# Replacing residues in a minibinder for a SnoaL-like protein

Our target was a SnoaL-like domain-containing protein from Actinomycetes.

Target sequence: MTDTTLPSRDQMRDTVERYLAAISDGTPDQIADLYAPDATVEDPAGTAPHEGRDAIVDFYRPLSVLDRRTRLKDFRATGYTAAFRFEVDVLVPGRCITTAPIDVMTFDASGRITSMRAIWSSEDVHIQDTDQSKEAQ

Starting binder sequence: SRRFERMMKKKLRKKFYKLAEFAEDFLEKLKKEGYVSPKQAKKFKKKIEKLKKKMEKLDEDSEIEDYADLIIDLWRLYKEMQELIR

Predicted starting complex, target first:
Amino acid sequence: MTDTTLPSRDQMRDTVERYLAAISDGTPDQIADLYAPDATVEDPAGTAPHEGRDAIVDFYRPLSVLDRRTRLKDFRATGYTAAFRFEVDVLVPGRCITTAPIDVMTFDASGRITSMRAIWSSEDVHIQDTDQSKEAQ
Amino acid sequence: SRRFERMMKKKLRKKFYKLAEFAEDFLEKLKKEGYVSPKQAKKFKKKIEKLKKKMEKLDEDSEIEDYADLIIDLWRLYKEMQELIR
């Protein structure tokens, strides 16, 4: 196999960082633009996949209603596959609810996501107070 | 300020109802496609309706945290629905 058919590690890292930025501040269409046209999403992994652009746009629409931010915690990549640990906060006054999945993505040669499987369960979803609710003085 | 809090409560109520619509649409899709049993679907529908009734009862004198908590509760419910798709 020649390297001309694989994304580079830097391309995969760049796409993951743009993905997390789009999760934080983007529209469902901007998120879907990072996916290949016939890509699949399993979220959580092992559930019925969302296939193709329309399904992927629909999948991300509920999150887009909420105030969100993300943090990348760890990243690994080999071949055309990356796995990364990250956090997504949904922000409300005085609190946030955080999901902390590990995603596994595959990529095509141009660095678009061809599949995504998000590994999480209820044990990876936590509610936390923010400092604004605790400052009574 | 009181004006700022009233604006925030209005925004949170709007976000809640938009999210509730997405949750209801998602549940109907799961039913139609056979991913949840009728019994599971009824339980989730009742949970969504209970949260909507709680939001309906909030008024301008209610604490902003009550609004925020309902968004958290609804988002948690949505995550549960995602997890049960088998």
């Amino acid at each position: 196999m020649t390297d001309t058919t694989l994304p580079s590690r830097d391309q995969m890292r760049d796409t993951v960082e743009r993905y997390l930025a789009a999760i934080s501040d983007g529209t469902p269409d901007q998120i879907a633009d990072l996916y290949a046209p016939d890509a699949t999403v399993e979220d959580p992994a092992g559930t019925a996949p969302h296939e193709g652009r329309d399904a992927i746009v629909d999948f991300y629409r509920p999150l887009s209603v909420l105030d969100r931010r993300t943090r990348l915690k760890d990243f690994r990549a080999t071949g055309y596959t990356a796995a990364f640990r990250f956090e997504v906060d949904v922000l409300v006054p005085g609190r946030c609810i955080t999901t902390a999945p590990i995603d596994v993505m595959t990529f095509d040669a141009s660095g678009r996501i061809t599949s995504m499987r998000a590994i999480w369960s209820s044990e990876d979803v936590h509610i936390q107070d923010t400092d604004q609710s605790k400052e009574a003085q | 300020s009181r004006r700022f809090e009233r604006m925030m409560k209005k925004k949170l109520r709007k976000k809640f109802y938009k999210l509730a619509e997405f949750a209801e649409d998602f549940l109907e899709k799961l039913k139609k496609e056979g991913y949840v049993s009728p019994k599971q679907a009824k339980k989730f529908k009742k949970k969504i309706e209970k949260l909507k009734k709680k939001m309906e009862k909030l008024d301008e004198d209610s604490e902003i945290e009550d609004y925020a908590d309902l968004i958290i509760d609804l988002w948690r419910l949505y995550k549960e629905m995602q997890e049960l798709i088998r």

Every structure and binding effect here came from computation, with nothing measured at the bench.

## 1. Positions 68 and 76

For the binder with A to Y at position 68 and R to H at position 76, predicted affinity declined sharply. Y68 reached the target's P93 as well as V92, but the binder's first helix lost packing against target P93 and V65. Perhaps the larger ring crowded the fit. The starting design remained the current lead.

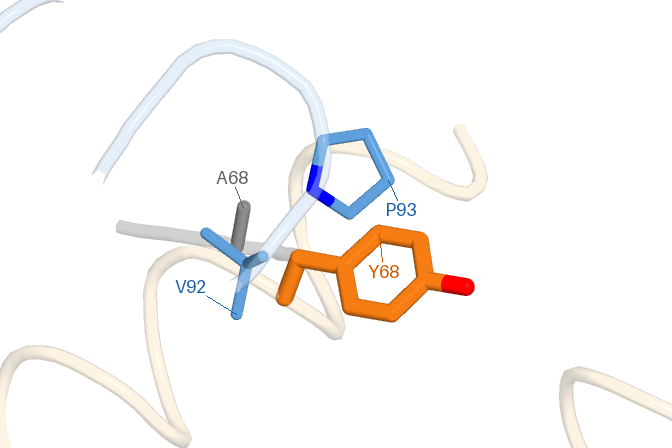
A to Y at position 68, with the old side chain gray, the new one orange, and target V92 and P93 blue. Throughout, dashed lines are the polar contacts of just the one model drawn; the text counts only contacts that most of the models share.

## 2. Positions 64 and 82

Upon changing I to Y at position 64 and Q to A at position 82, the modelled complex formed far less readily. Y64 still met the target's P93, but alanine could not make glutamine's hydrogen bond to the target's D43 backbone. The binder's K15 also let go of target V65.

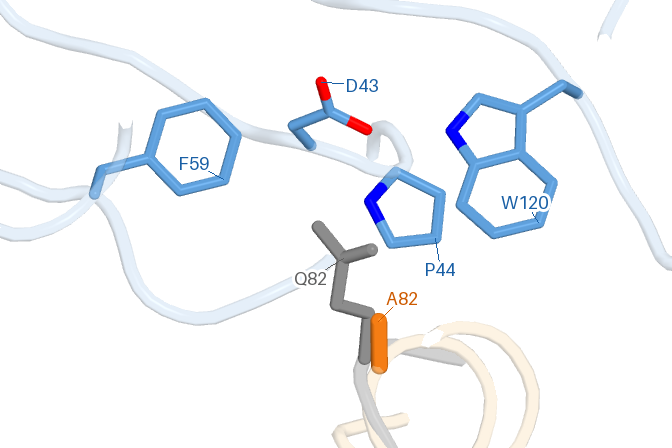
Q to A at position 82, beside target D43, F59 and W120.

## 3. Positions 15 and 83

K to Q at position 15 with E to Q at position 83 was worth a look, because it improved predicted binding. Q15 kept the hydrogen bond to the target's V65 backbone, while binder K11 took over the salt bridge to target D67. Position 83 moved its hydrogen bond from the backbone of target S122 to that of W120. This design became the current lead.

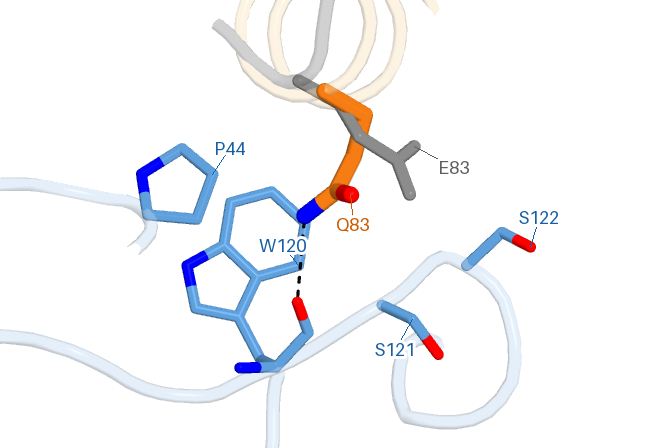
E to Q at position 83, near target W120, S121 and S122.

## 4. Positions 11, 22 and 82

With K to V at position 11, F to H at position 22 and Q to R at position 82, computed affinity fell steeply. The binder shifted, and none of the new residues held a lasting contact. The salt bridge to target D67 disappeared, as did hydrogen bonds to target D43 and W120.

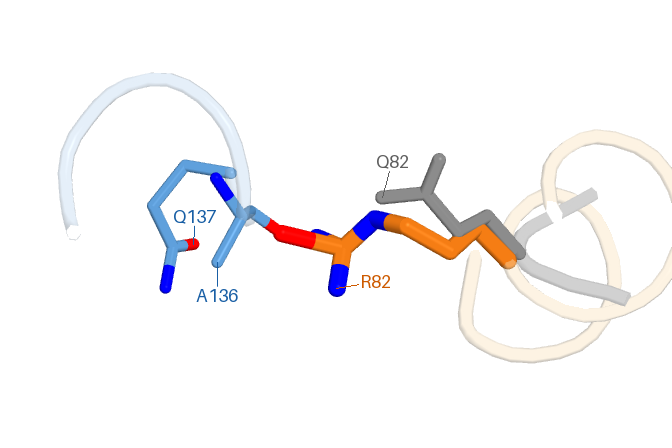
Q to R at position 82, with the old binder laid onto the new pose, near target A136 and Q137.

## 5. Positions 12, 15 and 64

After L to F at position 12, Q to E at position 15 and I to M at position 64, the complex was predicted to form much less readily. F12 and M64 both stayed against target P93. E15, however, lost the hydrogen bond to target V65 and put a negative charge beside the target's acidic D67, a plausible source of repulsion.

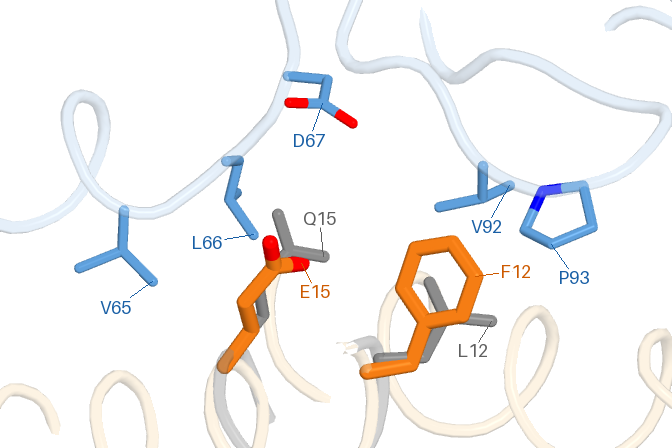
Q to E at position 15 and L to F at position 12, near target V65, D67 and P93.

## 6. Positions 72, 77 and 83

I to V at position 72, L to V at position 77 and Q to L at position 83 together hardly moved predicted binding. The shorter V72 retained only target I127, and L83 traded a hydrogen bond for packing along target W120, S121 and S122. Position 77 stayed off the interface. The current lead stood.

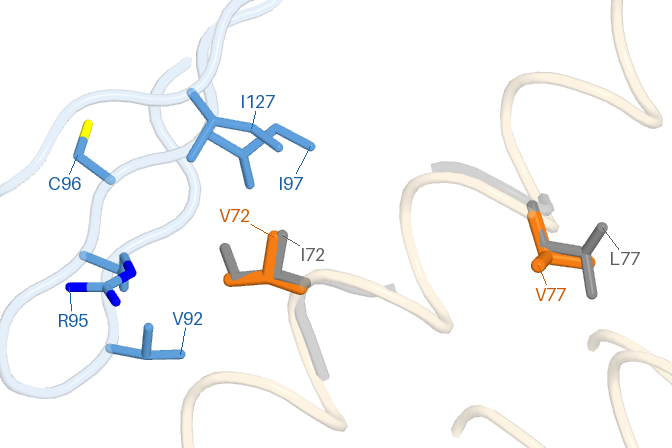
I to V at position 72 and L to V at position 77, with target V92, I97 and I127.

## 7. Positions 19 and 82

For the design with L to Y at position 19 and Q to E at position 82, expected affinity declined. Y19 reached target P62, while the binder's W75 lost target P62 and L63, suggesting that the rings competed for room. Glutamate, lacking glutamine's amide donor, gave up the bond to the target's D43 backbone.

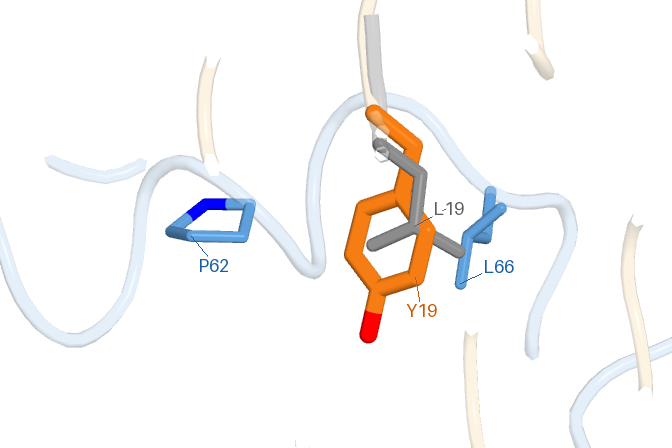
L to Y at position 19, beside target P62 and L66.

## 8. Positions 19, 68 and 72

Upon changing L to F at position 19, A to K at position 68 and I to K at position 72, the modelled complex formed far less readily. No reliable pose emerged. The original residues had covered target L66, V92, I97 and I127, a greasy surface that probably suited charged lysines poorly.

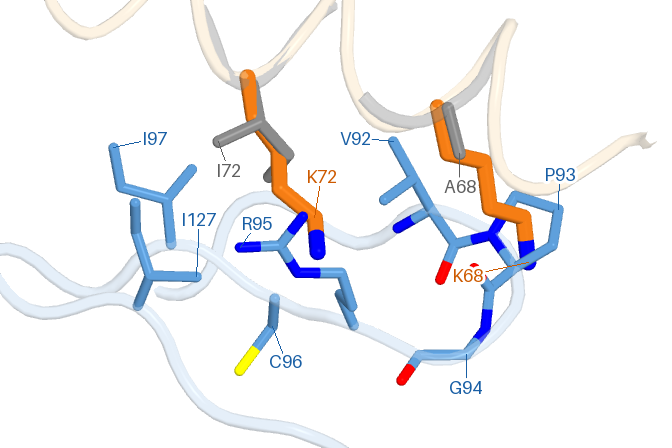
I to K at position 72 and A to K at position 68, laid onto the earlier pose near target V92, R95 and I97.

## 9. Positions 15 and 22

Q to I at position 15 with F to D at position 22 deserved a look, because it badly impaired predicted binding. Isoleucine lost the hydrogen bond to target V65, and binder K11 parted from target D67. D22 still lay against target R61 and P62, so the clearer losses were around position 15.

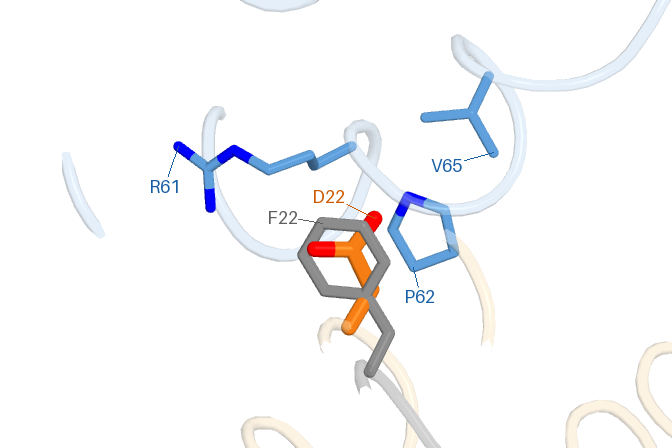
F to D at position 22, near target R61, P62 and V65.

## 10. Positions 19 and 76

With L to R at position 19 and R to K at position 76, computed affinity dropped sharply. The binder could not be placed with confidence, leaving no new contacts to read. Leucine had rested on the target's L66, and a long, charged arginine there seemed the likelier cause.

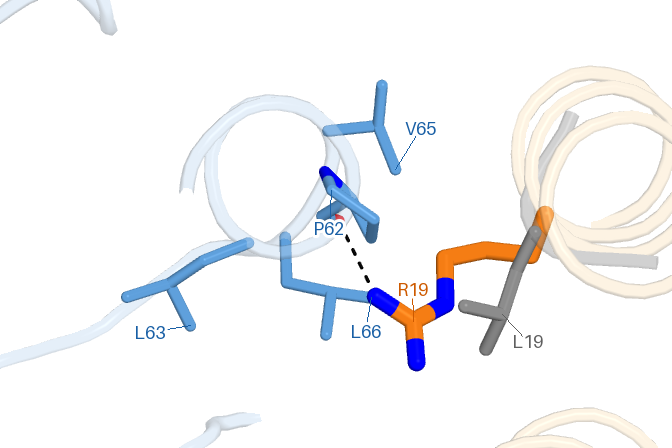
L to R at position 19, with target P62, L63, V65 and L66.

## 11. Positions 22 and 61

After F to H at position 22 and D to N at position 61, the predicted complex formed about as readily. Histidine's ring met target R61 and P62 as phenylalanine's had, and the binder's position 61 stayed clear of the target. Binder Q83 lost its hydrogen bond to target W120 at no evident net cost. Neither replacement was kept.

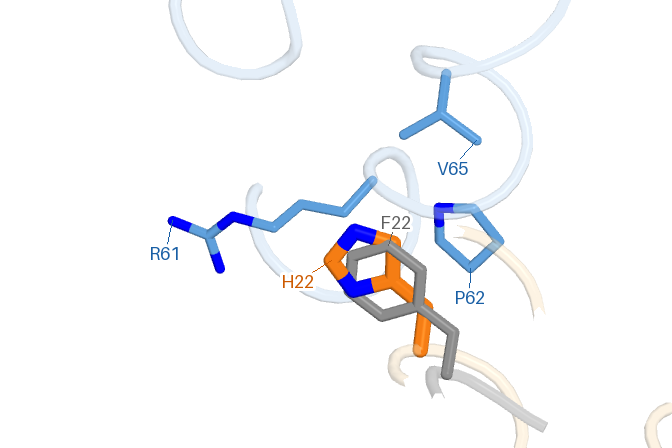
F to H at position 22, beside target R61, P62 and V65.

## 12. Positions 72, 79 and 82

I to V at position 72, K to L at position 79 and Q to M at position 82 left predicted binding about where it was. L79 swapped target T99 for V125, and M82 nestled against target D43, F59 and W120, possibly offsetting its lost hydrogen bond. The current lead was unchanged.

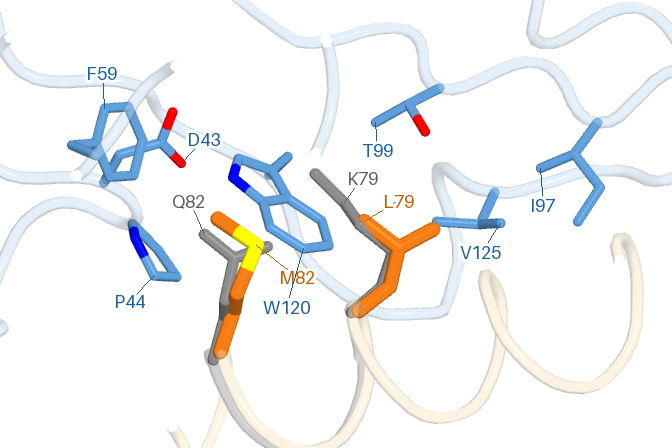
Q to M at position 82 and K to L at position 79, near target D43, F59, W120 and V125.

## 13. Positions 11, 79 and 85

For the design with K to F at position 11, K to N at position 79 and I to L at position 85, expected affinity declined steeply. L85 gained a backbone hydrogen bond with target A48, but F11 forfeited the salt bridge to target D67, and N79 no longer reached target T99.

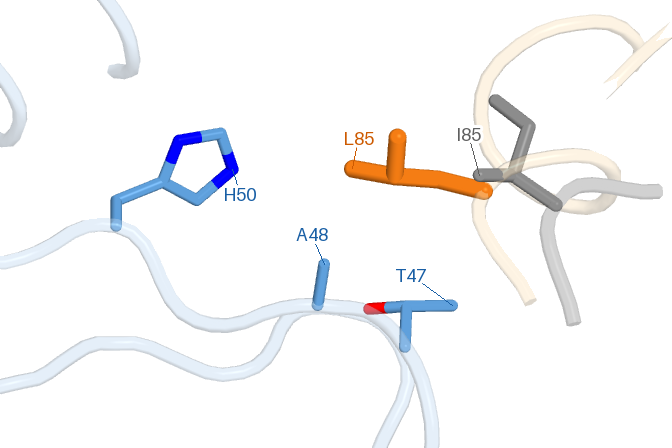
I to L at position 85, beside target T47, A48 and H50.

## 14. Positions 78 and 79

Upon changing Y to Q at position 78 and K to Q at position 79, the modelled complex formed about as readily. Q78 still touched target P62, and Q79 hydrogen-bonded to target T99. Lost contacts from binder Q82 and Q83 to target W120 may have cancelled that gain. The replacements were set aside.

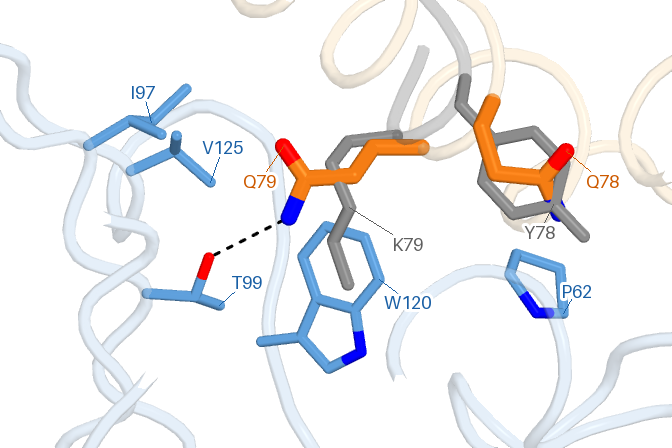
K to Q at position 79 and Y to Q at position 78, near target P62, T99 and W120.

## 15. Positions 36, 68 and 85

V to I at position 36, A to G at position 68 and I to D at position 85 were worth a look, because together they improved predicted binding. D85 and binder R86 settled against target T47, and D85's backbone hydrogen-bonded to that of target A48. G68 only grazed target V92 and P93, while I36 made no lasting contact. No replacement could be credited alone, and all three joined the current lead.

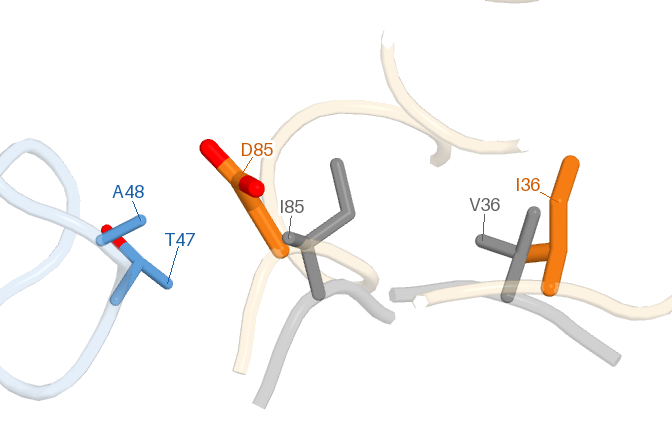
I to D at position 85 and V to I at position 36, with target T47 and A48.

## 16. Positions 15 and 86

With Q to Y at position 15 and R to G at position 86, computed affinity declined. Each replacement removed a hydrogen bond to the target's backbone, at V65 and A45 respectively. The salt bridge from binder K11 to target D67 went too.

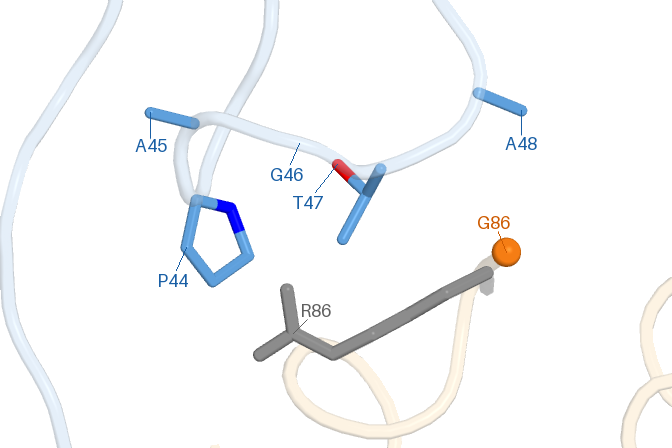
R to G at position 86, near target A45, T47 and A48.

## 17. Positions 76, 78 and 85

After R to P at position 76, Y to W at position 78 and D to L at position 85, the predicted complex formed less readily. All three positions kept their partners, so their own contacts did not explain it. Proline may have distorted the helix, whose W75 and K79 lost target P62 and T99 respectively.

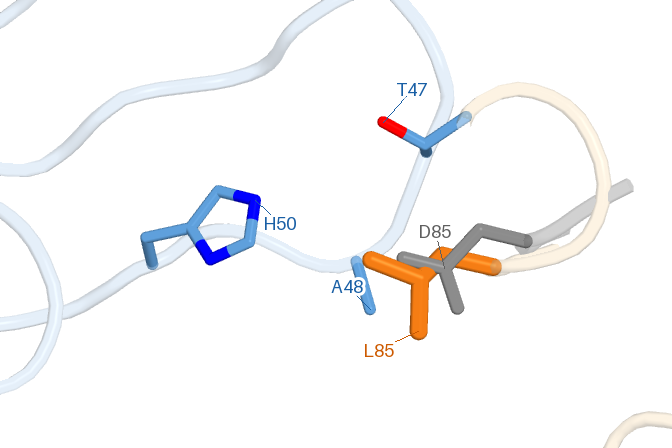
D to L at position 85, beside target T47, A48 and H50.

## 18. Positions 64, 72 and 82

I to V at position 64, I to V at position 72 and Q to R at position 82 made little difference to predicted binding. The valines preserved much of the hydrophobic packing, and R82 hydrogen-bonded to target H50 while lying against target F59 and W120. Arginine could therefore fit here, despite design 4. The current lead stayed.

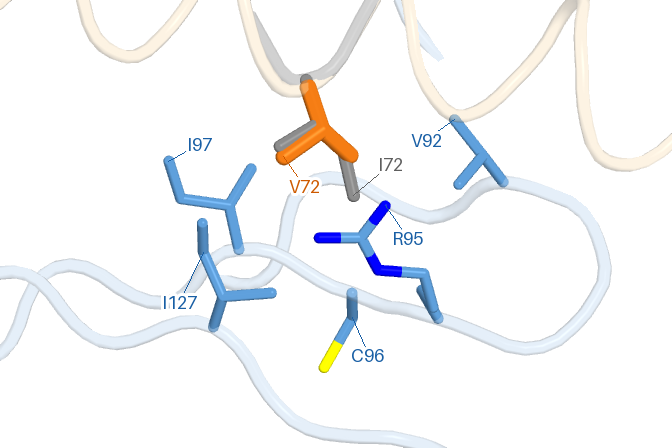
I to V at position 72, near target V92, I97 and I127.

## 19. Positions 13, 18 and 79

For the design with R to K at position 13, K to A at position 18 and K to L at position 79, expected affinity held roughly steady. K13 lay off the interface, A18 still touched target V65, and L79 again met target W120 and V125. None was carried forward.

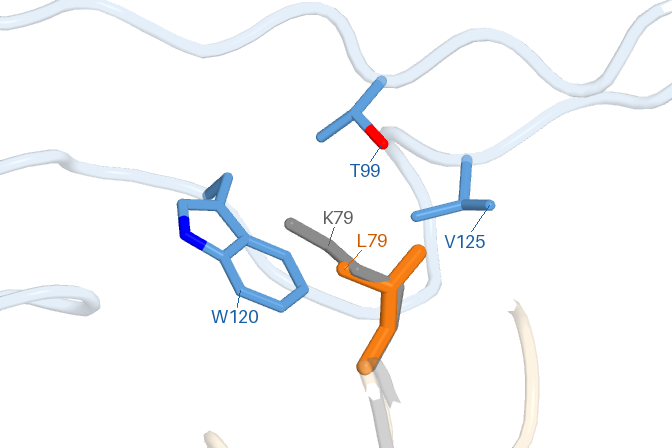
K to L at position 79, beside target T99, W120 and V125.

## What the predictions favored

Design 15 was the best overall, with a confidently modelled interface and far better predicted binding than the start. It carried K to Q at position 15, V to I at position 36, A to G at position 68, E to Q at position 83 and I to D at position 85.

Final binder sequence: SRRFERMMKKKLRKQFYKLAEFAEDFLEKLKKEGYISPKQAKKFKKKIEKLKKKMEKLDEDSEIEDYGDLIIDLWRLYKEMQQLDR

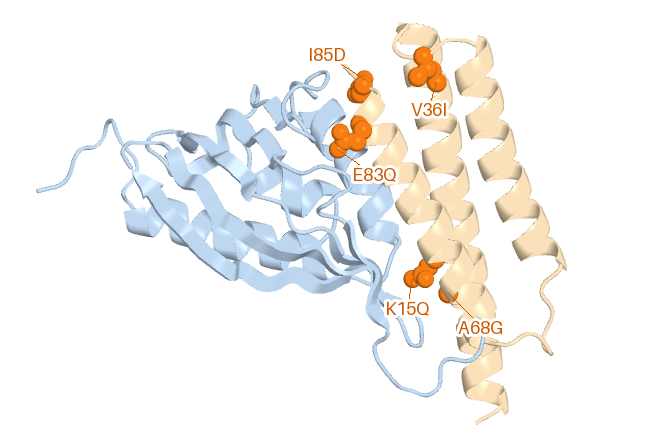
The final complex, with the target pale blue, the binder pale orange, and side chains that differ from the start as orange spheres.

So what did this target want? Replacements always came in groups, so the answers are inferences. The predictions favored a hydrophobic center, with binder L19, I71, I72 and W75 covering the target's L66, V92, I97 and their neighbors. They preferred a small residue at position 68 and tolerated valine at 72.

Around that center, they favored binder K11 pairing with target D67, Q15 hydrogen-bonding to the target's V65 backbone, and a tail of D85 and R86 along the target's A45 to A48 loop. Position 82 accepted glutamine, methionine or arginine, all long side chains that rested on target W120. Position 79 accepted lysine, leucine or glutamine.

The predictions argued against charged or aromatic residues at binder position 19, bulk at 68, lysine at 72, an acid facing target D67, proline inside the contacting helix, and any replacement that cost the salt bridge to target D67.